Side-chain requirements of a minibinder against a DUF2017 domain-containing protein

The target was a DUF2017 domain-containing protein from Micrococcales, with the sequence: MAVLSELFASDHARALAHATALDGGSDPQDAPRLELTGISPLDLEVLGEIACDVVHFGTGDLECQEVDLDYDNLVELPPFLVEVLLELATHEDPDAISEVAERWAASEELATTPENALSVLTDILALVKVADREDLSLYLWTEPLT

The starting design was a minibinder of 69 residues: MSEEEELKKEIEYRKLKFYYKILRAMYRAVKKLLKDSKDPEDIEEYEALIKELRREIKKVFNKLEELAQ

Modelled complex:
């Protein structure tokens, strides 16, 4: 059985409740979200590094942070990571997204095909644009042992 | 799955999660050391350690995901 993760757009007031509903198998509130398989916080941080390089975005904090120290299945993507992904999603060079996907696919930690990485990246970038429109943050939930 | 098998799986999961947290903390610490370093020899050493930590972090994450089934 494939292990489930979920990237979702929310805010500090609602993110923990969303994750808790997912833990219990309940339907969380109607929030923009994306199911992922095999994507860890580290993979998103590496994606951010590659995106920064390709779009010449500069430097900043790319590390995902635990939302609650007593609840370790949920991290928040830092604002700088979300900002560089939004820049990539709206970038003038149409080849930028494909270049990032190819390099991300080749990372030792992810090690997948460029086609799969492009598909996943495209879905992530669509969610990033939704989060920006709604002035929301992004969170990654991973399925707990239950 | 038997109760015994579920308990062993939970114990392994908890141990790996603790190890994962330690690896993430080490990774942050080494990245901070790299950012503050100016000595080329130290920079090369820290970059190699980051590469090894990334490999191990992902390996442990994948095992945690498998156990969560």
């Amino acid at each position: 059985m494939a292990v489930l993760s979920e990237l979702f757009a929310s805010d500090h007031a609602r993110a923990l409740a969303h994750a808790t509903a997912l833990d219990g198998g309940s339907d969380p509130q109607d929030a923009p979200r994306l199911e992922l398989t095999g994507i860890s916080p580290l993979d998103l941080e590496v994606l951010g590094e590659i995106a920064c390089d390709v779009v010449h975005f500069g430097t900043g904090d790319l590390e995902c942070q635990e939302v609650d120290l007593d609840y370790d299945n949920l991290v928040e993507l830092p604002p700088f990571l979300v900002e560089v992904l939004l820049e990539l999603a709206t970038h003038e060079d149409p080849d930028a997204i494909s270049e990032v996907a190819e390099r991300w696919a080749a990372s030792e930690e992810l090690a997948t095909t460029p086609e799969n990485a492009l598909s996943v990246l495209t879905d992530i970038l669509a969610l990033v644009k939704v989060a920006d429109r709604e002035d929301l943050s992004l969170y990654l939930w991973t399925e707990p042992l239950t | 799955m038997s109760e015994e098998e579920e308990l062993k799986k939970e114990i392994e999961y908890r141990k790996l999660k603790f190890y994962y947290k330690i690896l993430r903390a080490m990774y942050r610490a080494v990245k901070k050391l790299l950012k503050d370093s100016k000595d080329p020899e130290d920079i090369e050493e820290y970059e190699a350690l980051i590469k090894e930590l990334r490999r191990e972090i992902k390996k442990v994450f994948n095992k945690l995901e498998e156990l969560a089934q």

Every structure and binding outcome described here was predicted by computation, and none was measured.

The first variant carried Y27W in the binder's first helix, where Tyr27 rested against target Leu42. With this mutation, the binder was predicted to bind far less strongly than the starting design, which remained the working design. No reliable binding arrangement emerged, so new contacts could not be assigned. The larger indole ring may not have fitted the space beside the target's leucine.

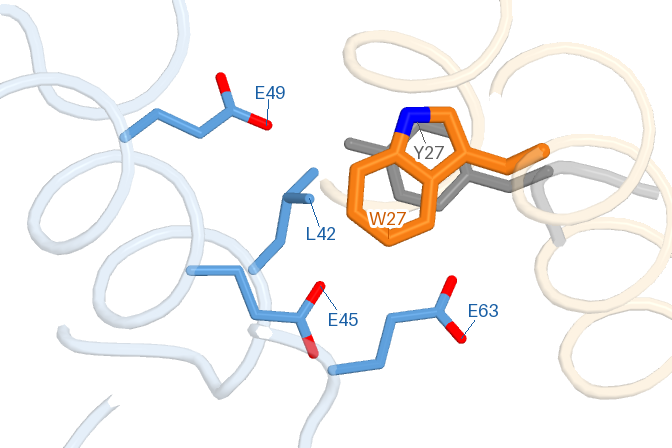
Y27W with target Leu42, Glu45, Glu49 and Glu63, showing the old side chain in gray, the new one in orange and target residues in blue. The close-ups each come from a single predicted structure, whose polar contacts are dashed; the text goes by what most predictions agree on, which may be fewer bonds.

In the second helix, I57R replaced an isoleucine that also lay against target Leu42. Predicted engagement was greatly reduced relative to the working design, and the binder could not be placed with confidence. A hydrophobic contact probably had little tolerance for a long, charged side chain, even on a target rich in acidic residues.

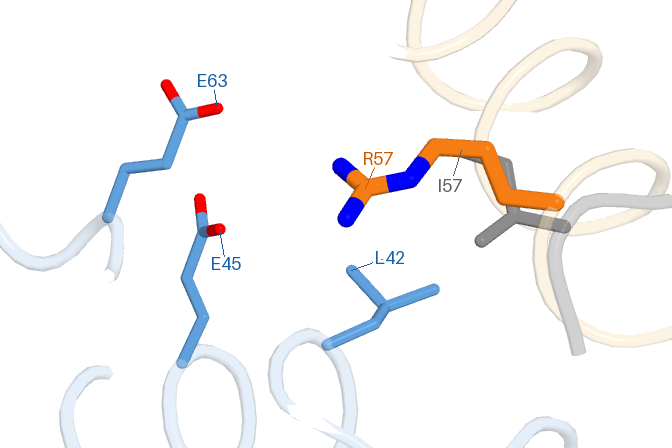
I57R with target Leu42, Glu45 and Glu63.

R54H altered binder Arg54, which touched target Leu42, Val46 and Glu109 and formed a salt bridge with Glu49. For this variant, computed binding was much lower, and the complex was poorly defined. Histidine is shorter than arginine and mostly neutral, so it presumably could not both cover the hydrophobic residues and pair with the carboxylate.

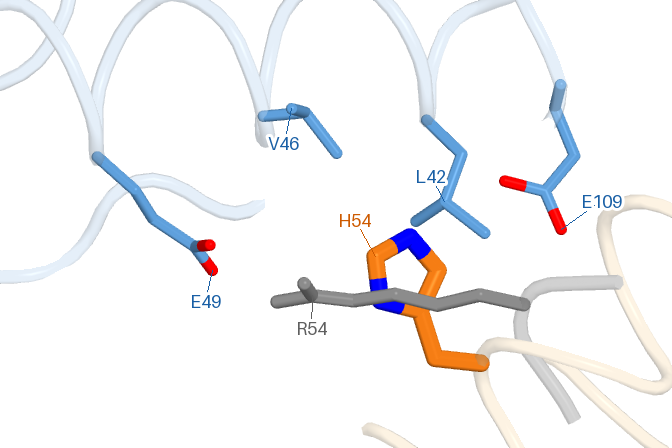
R54H among target Leu42, Val46, Glu49 and Glu109.

Target Glu49 also formed a salt bridge with binder Lys31, the residue changed by K31R. Bearing arginine here, the binder was expected to bind far more weakly, and its position on the target was uncertain. Because the positive charge was preserved, the original contact did not explain so large a loss.

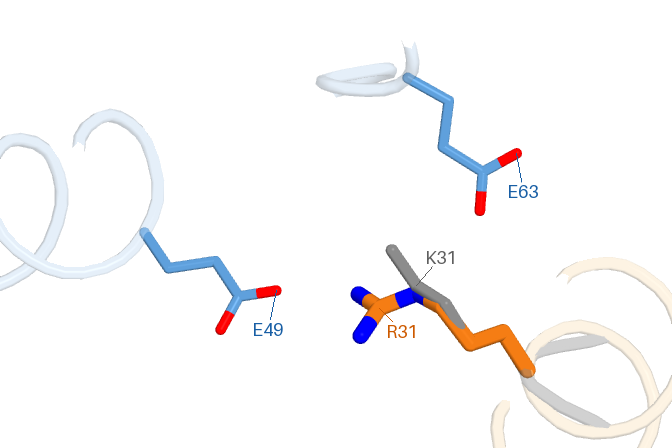
K31R, laid onto the pose of the earlier design, with target Glu49 and Glu63.

R54K returned to the binder arginine that lay across target Leu42, Val46 and Glu109 and paired with Glu49. Modelled engagement fell far below that of the working design, with no dependable structure for the complex. Taken with the histidine variant, this suggested that the site needed arginine's reach and flat guanidinium group, for which a positive charge alone was no substitute.

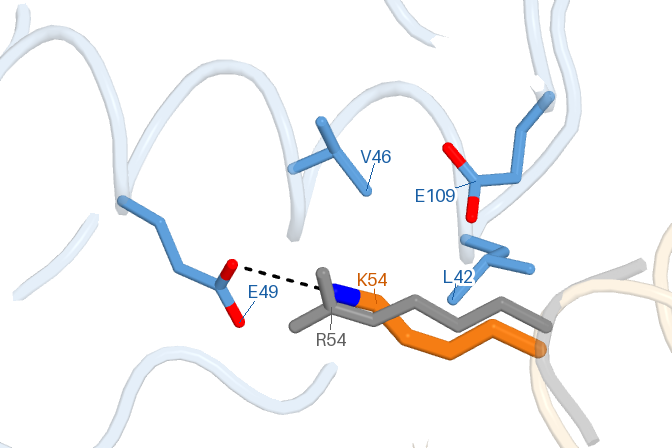
R54K among target Leu42, Val46, Glu49 and Glu109.

Y20R replaced a tyrosine of the first helix that only grazed target Pro41. Predicted binding was much lower, and no convincing placement was found. The loss of so slight a contact could hardly account for this. The ring may have supported neighbouring binder side chains, or another positive charge may have been unfavourable near binder Lys17, Lys21 and Arg24.

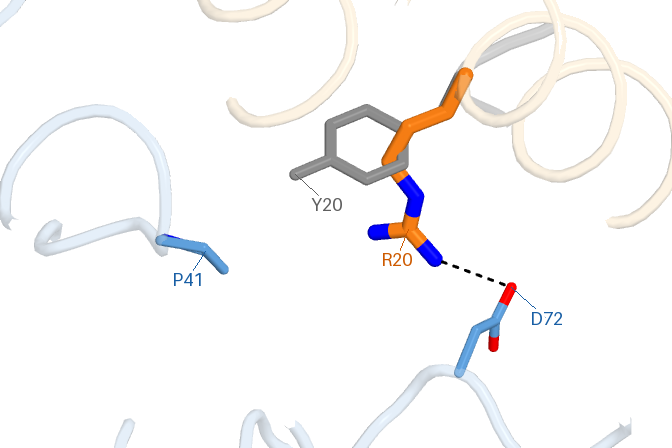
Y20R with target Pro41 and Asp72.

R55F put an aromatic ring in place of binder Arg55, the salt-bridge partner of target Glu108. The resulting binder was predicted to bind far less strongly, and its contacts could not be established. Phenylalanine cannot form that ion pair, and it probably left a hydrophobic group in polar surroundings.

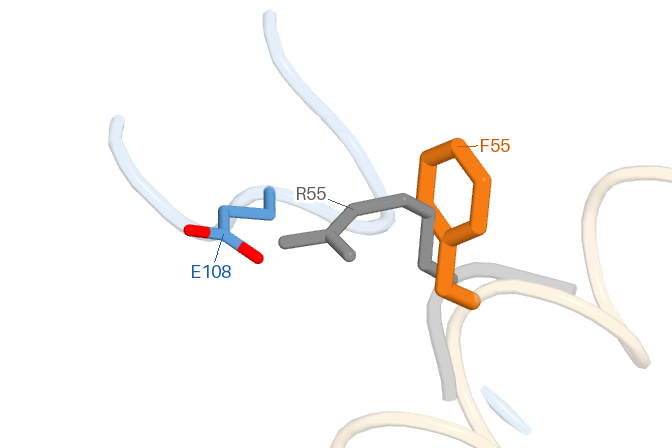
R55F with target Glu108.

Y27F removed only the hydroxyl from binder Tyr27, keeping the ring that met target Leu42. Computed engagement was sharply reduced, and no trustworthy complex was obtained. The leucine contact alone did not explain the result, but the two variants at this position together suggested that both the size of tyrosine and its polar tip mattered.

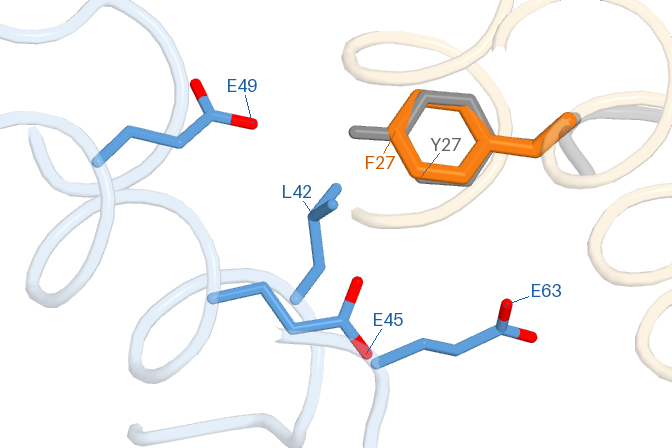
Y27F with target Leu42, Glu45, Glu49 and Glu63.

F61M changed Phe61 in the binder's second helix, whose ring sat against target Ser40, Pro41 and Thr142. For this mutation, expected binding was much lower, and the binding mode was unresolved. A flexible methionine probably could not reproduce the broad, rigid surface of the ring.

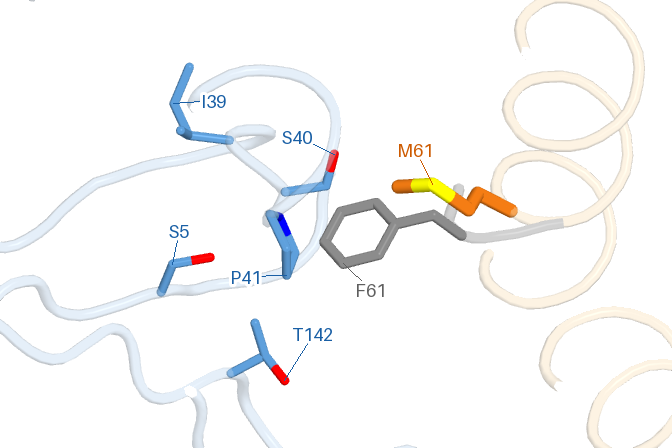
F61M with target Ser5, Ile39, Ser40, Pro41 and Thr142.

F61L offered the same target residues, Ser40, Pro41 and Thr142, a branched aliphatic side chain in place of the ring. With leucine, the binder was modelled as binding far more weakly and again lacked a credible orientation. Hydrophobicity alone therefore seemed insufficient at this position.

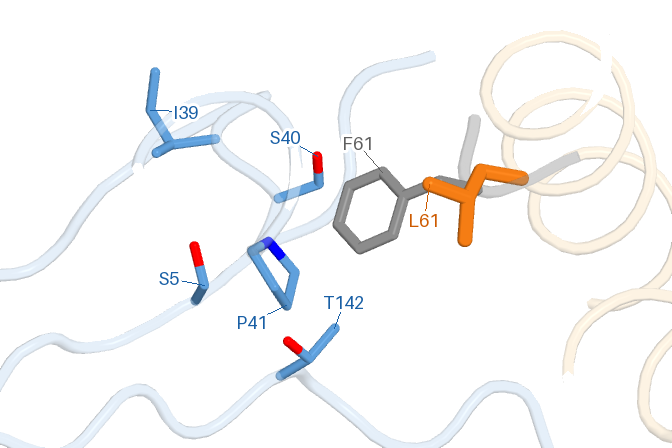
F61L with target Ser5, Ile39, Ser40, Pro41 and Thr142.

Y13R replaced Tyr13 of the binder's first helix, which leaned on Leu145 near the end of the target chain. Predicted engagement improved, and this variant became the working design. Arg13 made a hydrogen bond to the backbone of target Thr146. Binder Lys17 gained a hydrogen bond to the backbone of target Leu145, binder Tyr20 came against that leucine, and binder Phe61 traded target Pro41 for Pro144. The benefit probably came from this more extensive hold on the target's C-terminal segment, whose backbone could accept hydrogen bonds from long, basic side chains.

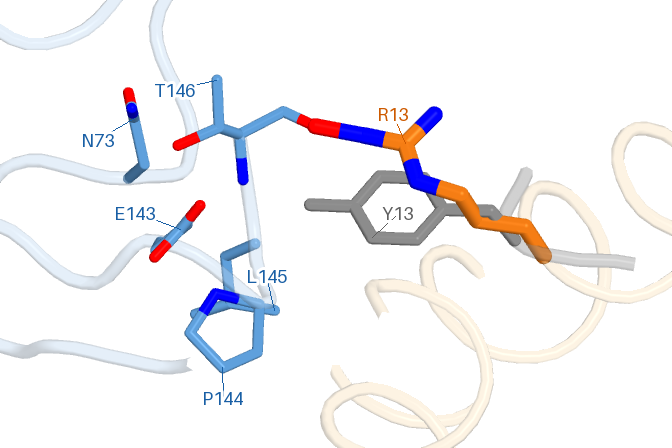
Y13R with target Asn73, Glu143, Pro144, Leu145 and Thr146.

On this background, F61D replaced a ring that now contacted target Ser40, Thr142, Pro144 and Leu145. Computed binding was much lower than for the working design, and no reliable interface remained to examine. Aspartate probably left the patch uncovered while bringing a negative charge to an already acidic target.

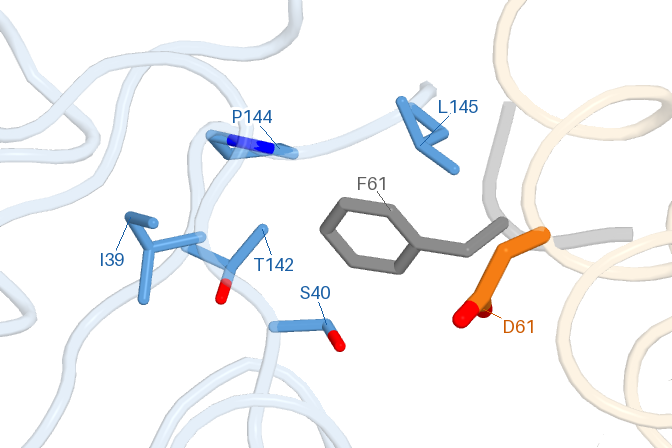
F61D with target Ile39, Ser40, Thr142, Pro144 and Leu145.

I57M exchanged the binder isoleucine beside target Leu42 for an unbranched hydrophobic residue. Carrying this mutation, the binder was predicted to bind less strongly, and it was set aside. Met57 still touched the leucine, binder Arg24 and Arg28 gained hydrogen bonds to the backbone of target Cys64, and Arg24 added a salt bridge with target Glu66. These gains did not explain the decline. The more rigid isoleucine may have fitted better, although methionine was tolerated more readily than arginine had been.

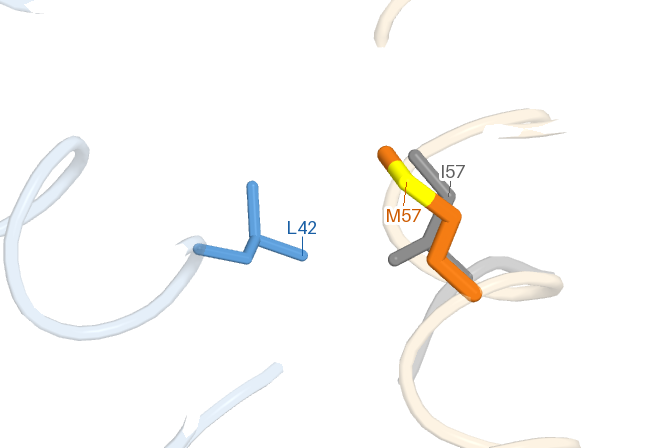
I57M beside target Leu42.

F61N placed a small, neutral amide where binder Phe61 met target Ser40, Thr142, Pro144 and Leu145. Modelled engagement was greatly reduced, and the binder had no well-defined position. Since asparagine fared like aspartate, the likelier common cause was loss of the aromatic surface rather than the charge.

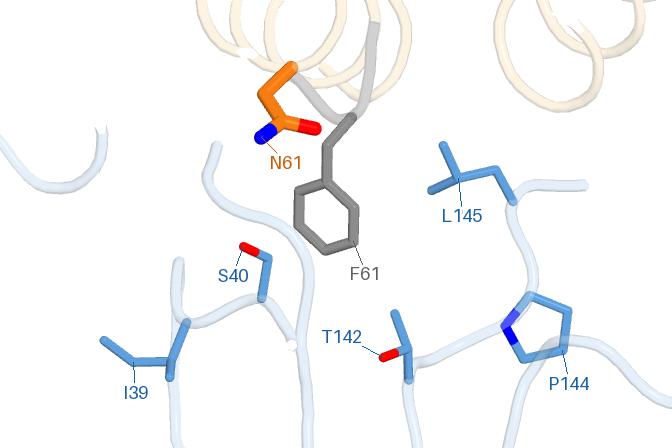
F61N with target Ile39, Ser40, Thr142, Pro144 and Leu145.

A68V lay in the loop at the binder's C terminus, where Ala68 made only marginal contact with target Val3. Predicted binding was higher, and the mutation joined Y13R in the working design. Val68 settled against target Glu143 and Pro144, while binder Glu65 gained contact with target Leu4. The added methyl groups probably filled space at the edge of the interface that alanine could not reach.

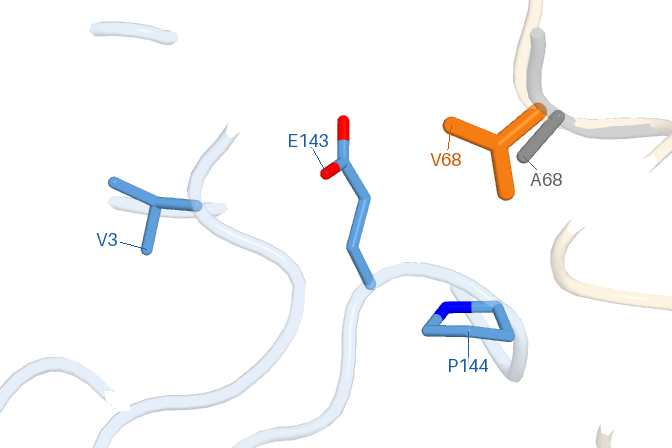
A68V with target Val3, Glu143 and Pro144.

L64M altered Leu64 of the binder's second helix, which rested on target Pro144. With methionine there, the binder was expected to bind far less strongly, so leucine was retained. The binder shifted on the target, and Met64 contacted target Leu145, with which binder Lys17 and Tyr20 lost their interactions. Binder Lys58 gained a hydrogen bond to the backbone of target Gly38, and binder Phe61 and Glu65 met target Pro41 and Val3, respectively. These additions apparently did not make up for loosening the first helix's hold on the target's C-terminal segment.

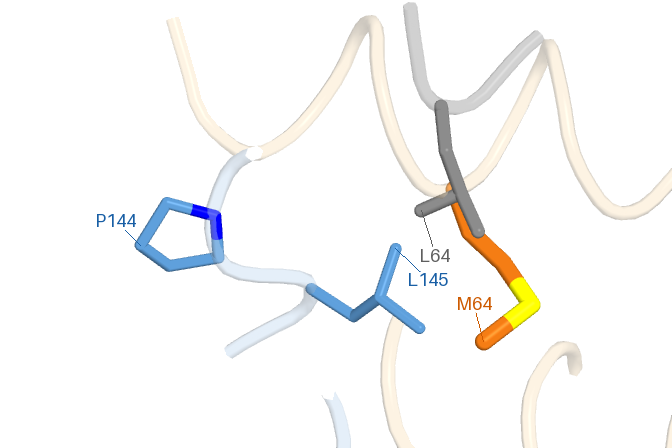
L64M with target Pro144 and Leu145.

F61W enlarged the binder ring that faced target Ser40, Thr142, Pro144 and Leu145. Computed engagement improved, and the mutation was carried into the working design. Trp61 kept those contacts and also reached target Pro41. Elsewhere, binder Arg24 and Arg28 formed hydrogen bonds to the backbone of target Cys64, and binder Tyr27 met target Glu63. Arg28 lost its salt bridge to that glutamate, and binder Arg54 and Lys58 lost packing against target Val46 and Asp43, respectively. The indole probably spanned the patch more completely, consistent with the poor predictions for every non-aromatic replacement.

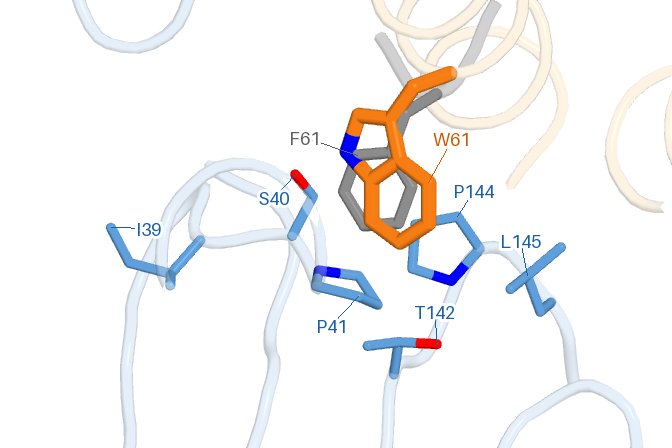
F61W with target Ile39, Ser40, Pro41, Thr142, Pro144 and Leu145.

R28L replaced Arg28 of the binder's first helix, which touched target Glu63 and Gln65, donated a hydrogen bond to the Cys64 backbone and formed a salt bridge with Glu66. Predicted binding was about steady, and the working design kept its arginine. Leu28 retained only the contact with target Glu63, which binder Tyr27 no longer touched. The arginine's polar interactions may have contributed little overall, perhaps because water could satisfy the same groups nearly as well.

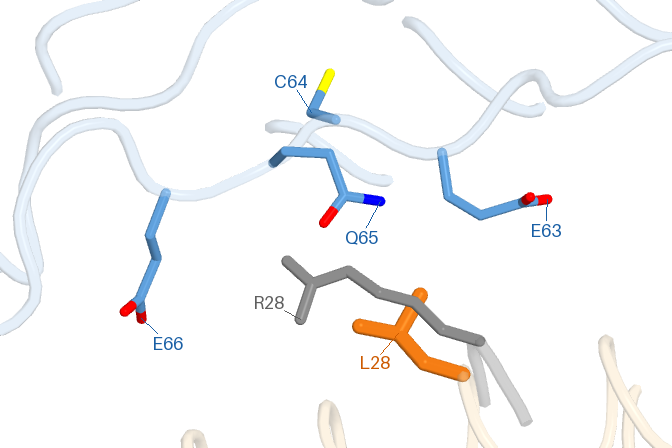
R28L with target Glu63, Cys64, Gln65 and Glu66.

The best design overall was Y13R+A68V+F61W, which had a confidently modelled interface and was predicted to bind far better than the starting design.

Its sequence was: MSEEEELKKEIERRKLKFYYKILRAMYRAVKKLLKDSKDPEDIEEYEALIKELRREIKKVWNKLEELVQ

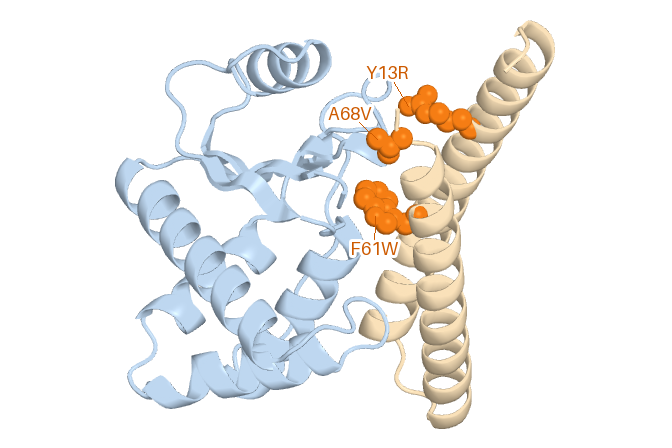
The whole final complex, with the target in pale blue, the binder in pale orange and the side chains of Y13R+A68V+F61W as orange spheres.

Taken together, the predictions favoured a binder that covered target Leu42 and held the target's C-terminal segment. Binder position 61 linked these regions and called for a large aromatic side chain, with tryptophan preferred to phenylalanine and aliphatic or small polar residues strongly disfavoured. Around target Leu42, the preferred binder residues were tyrosine at 27, arginine at 54 and isoleucine at 57. Along target Glu143 to Thr146, the predictions favoured backbone hydrogen bonds from binder Arg13 and Lys17, together with packing by Tyr20, Leu64 and Val68.

The favoured design also met the target's acidic surface with basic side chains, pairing binder Lys17 and Lys21 with target Asp72, Arg24 with Glu45, Lys31 and Arg54 with Glu49, and Arg55 with Glu108. Of these, only positions 31, 54 and 55 were varied, and each was sensitive, whereas binder Arg28 could give way to leucine at little predicted cost. The predictions argued against placing charge at binder positions 20, 57 or 61, and against assuming that similar residues were interchangeable, since K31R, R54K, Y27F and L64M each caused a large loss of predicted binding.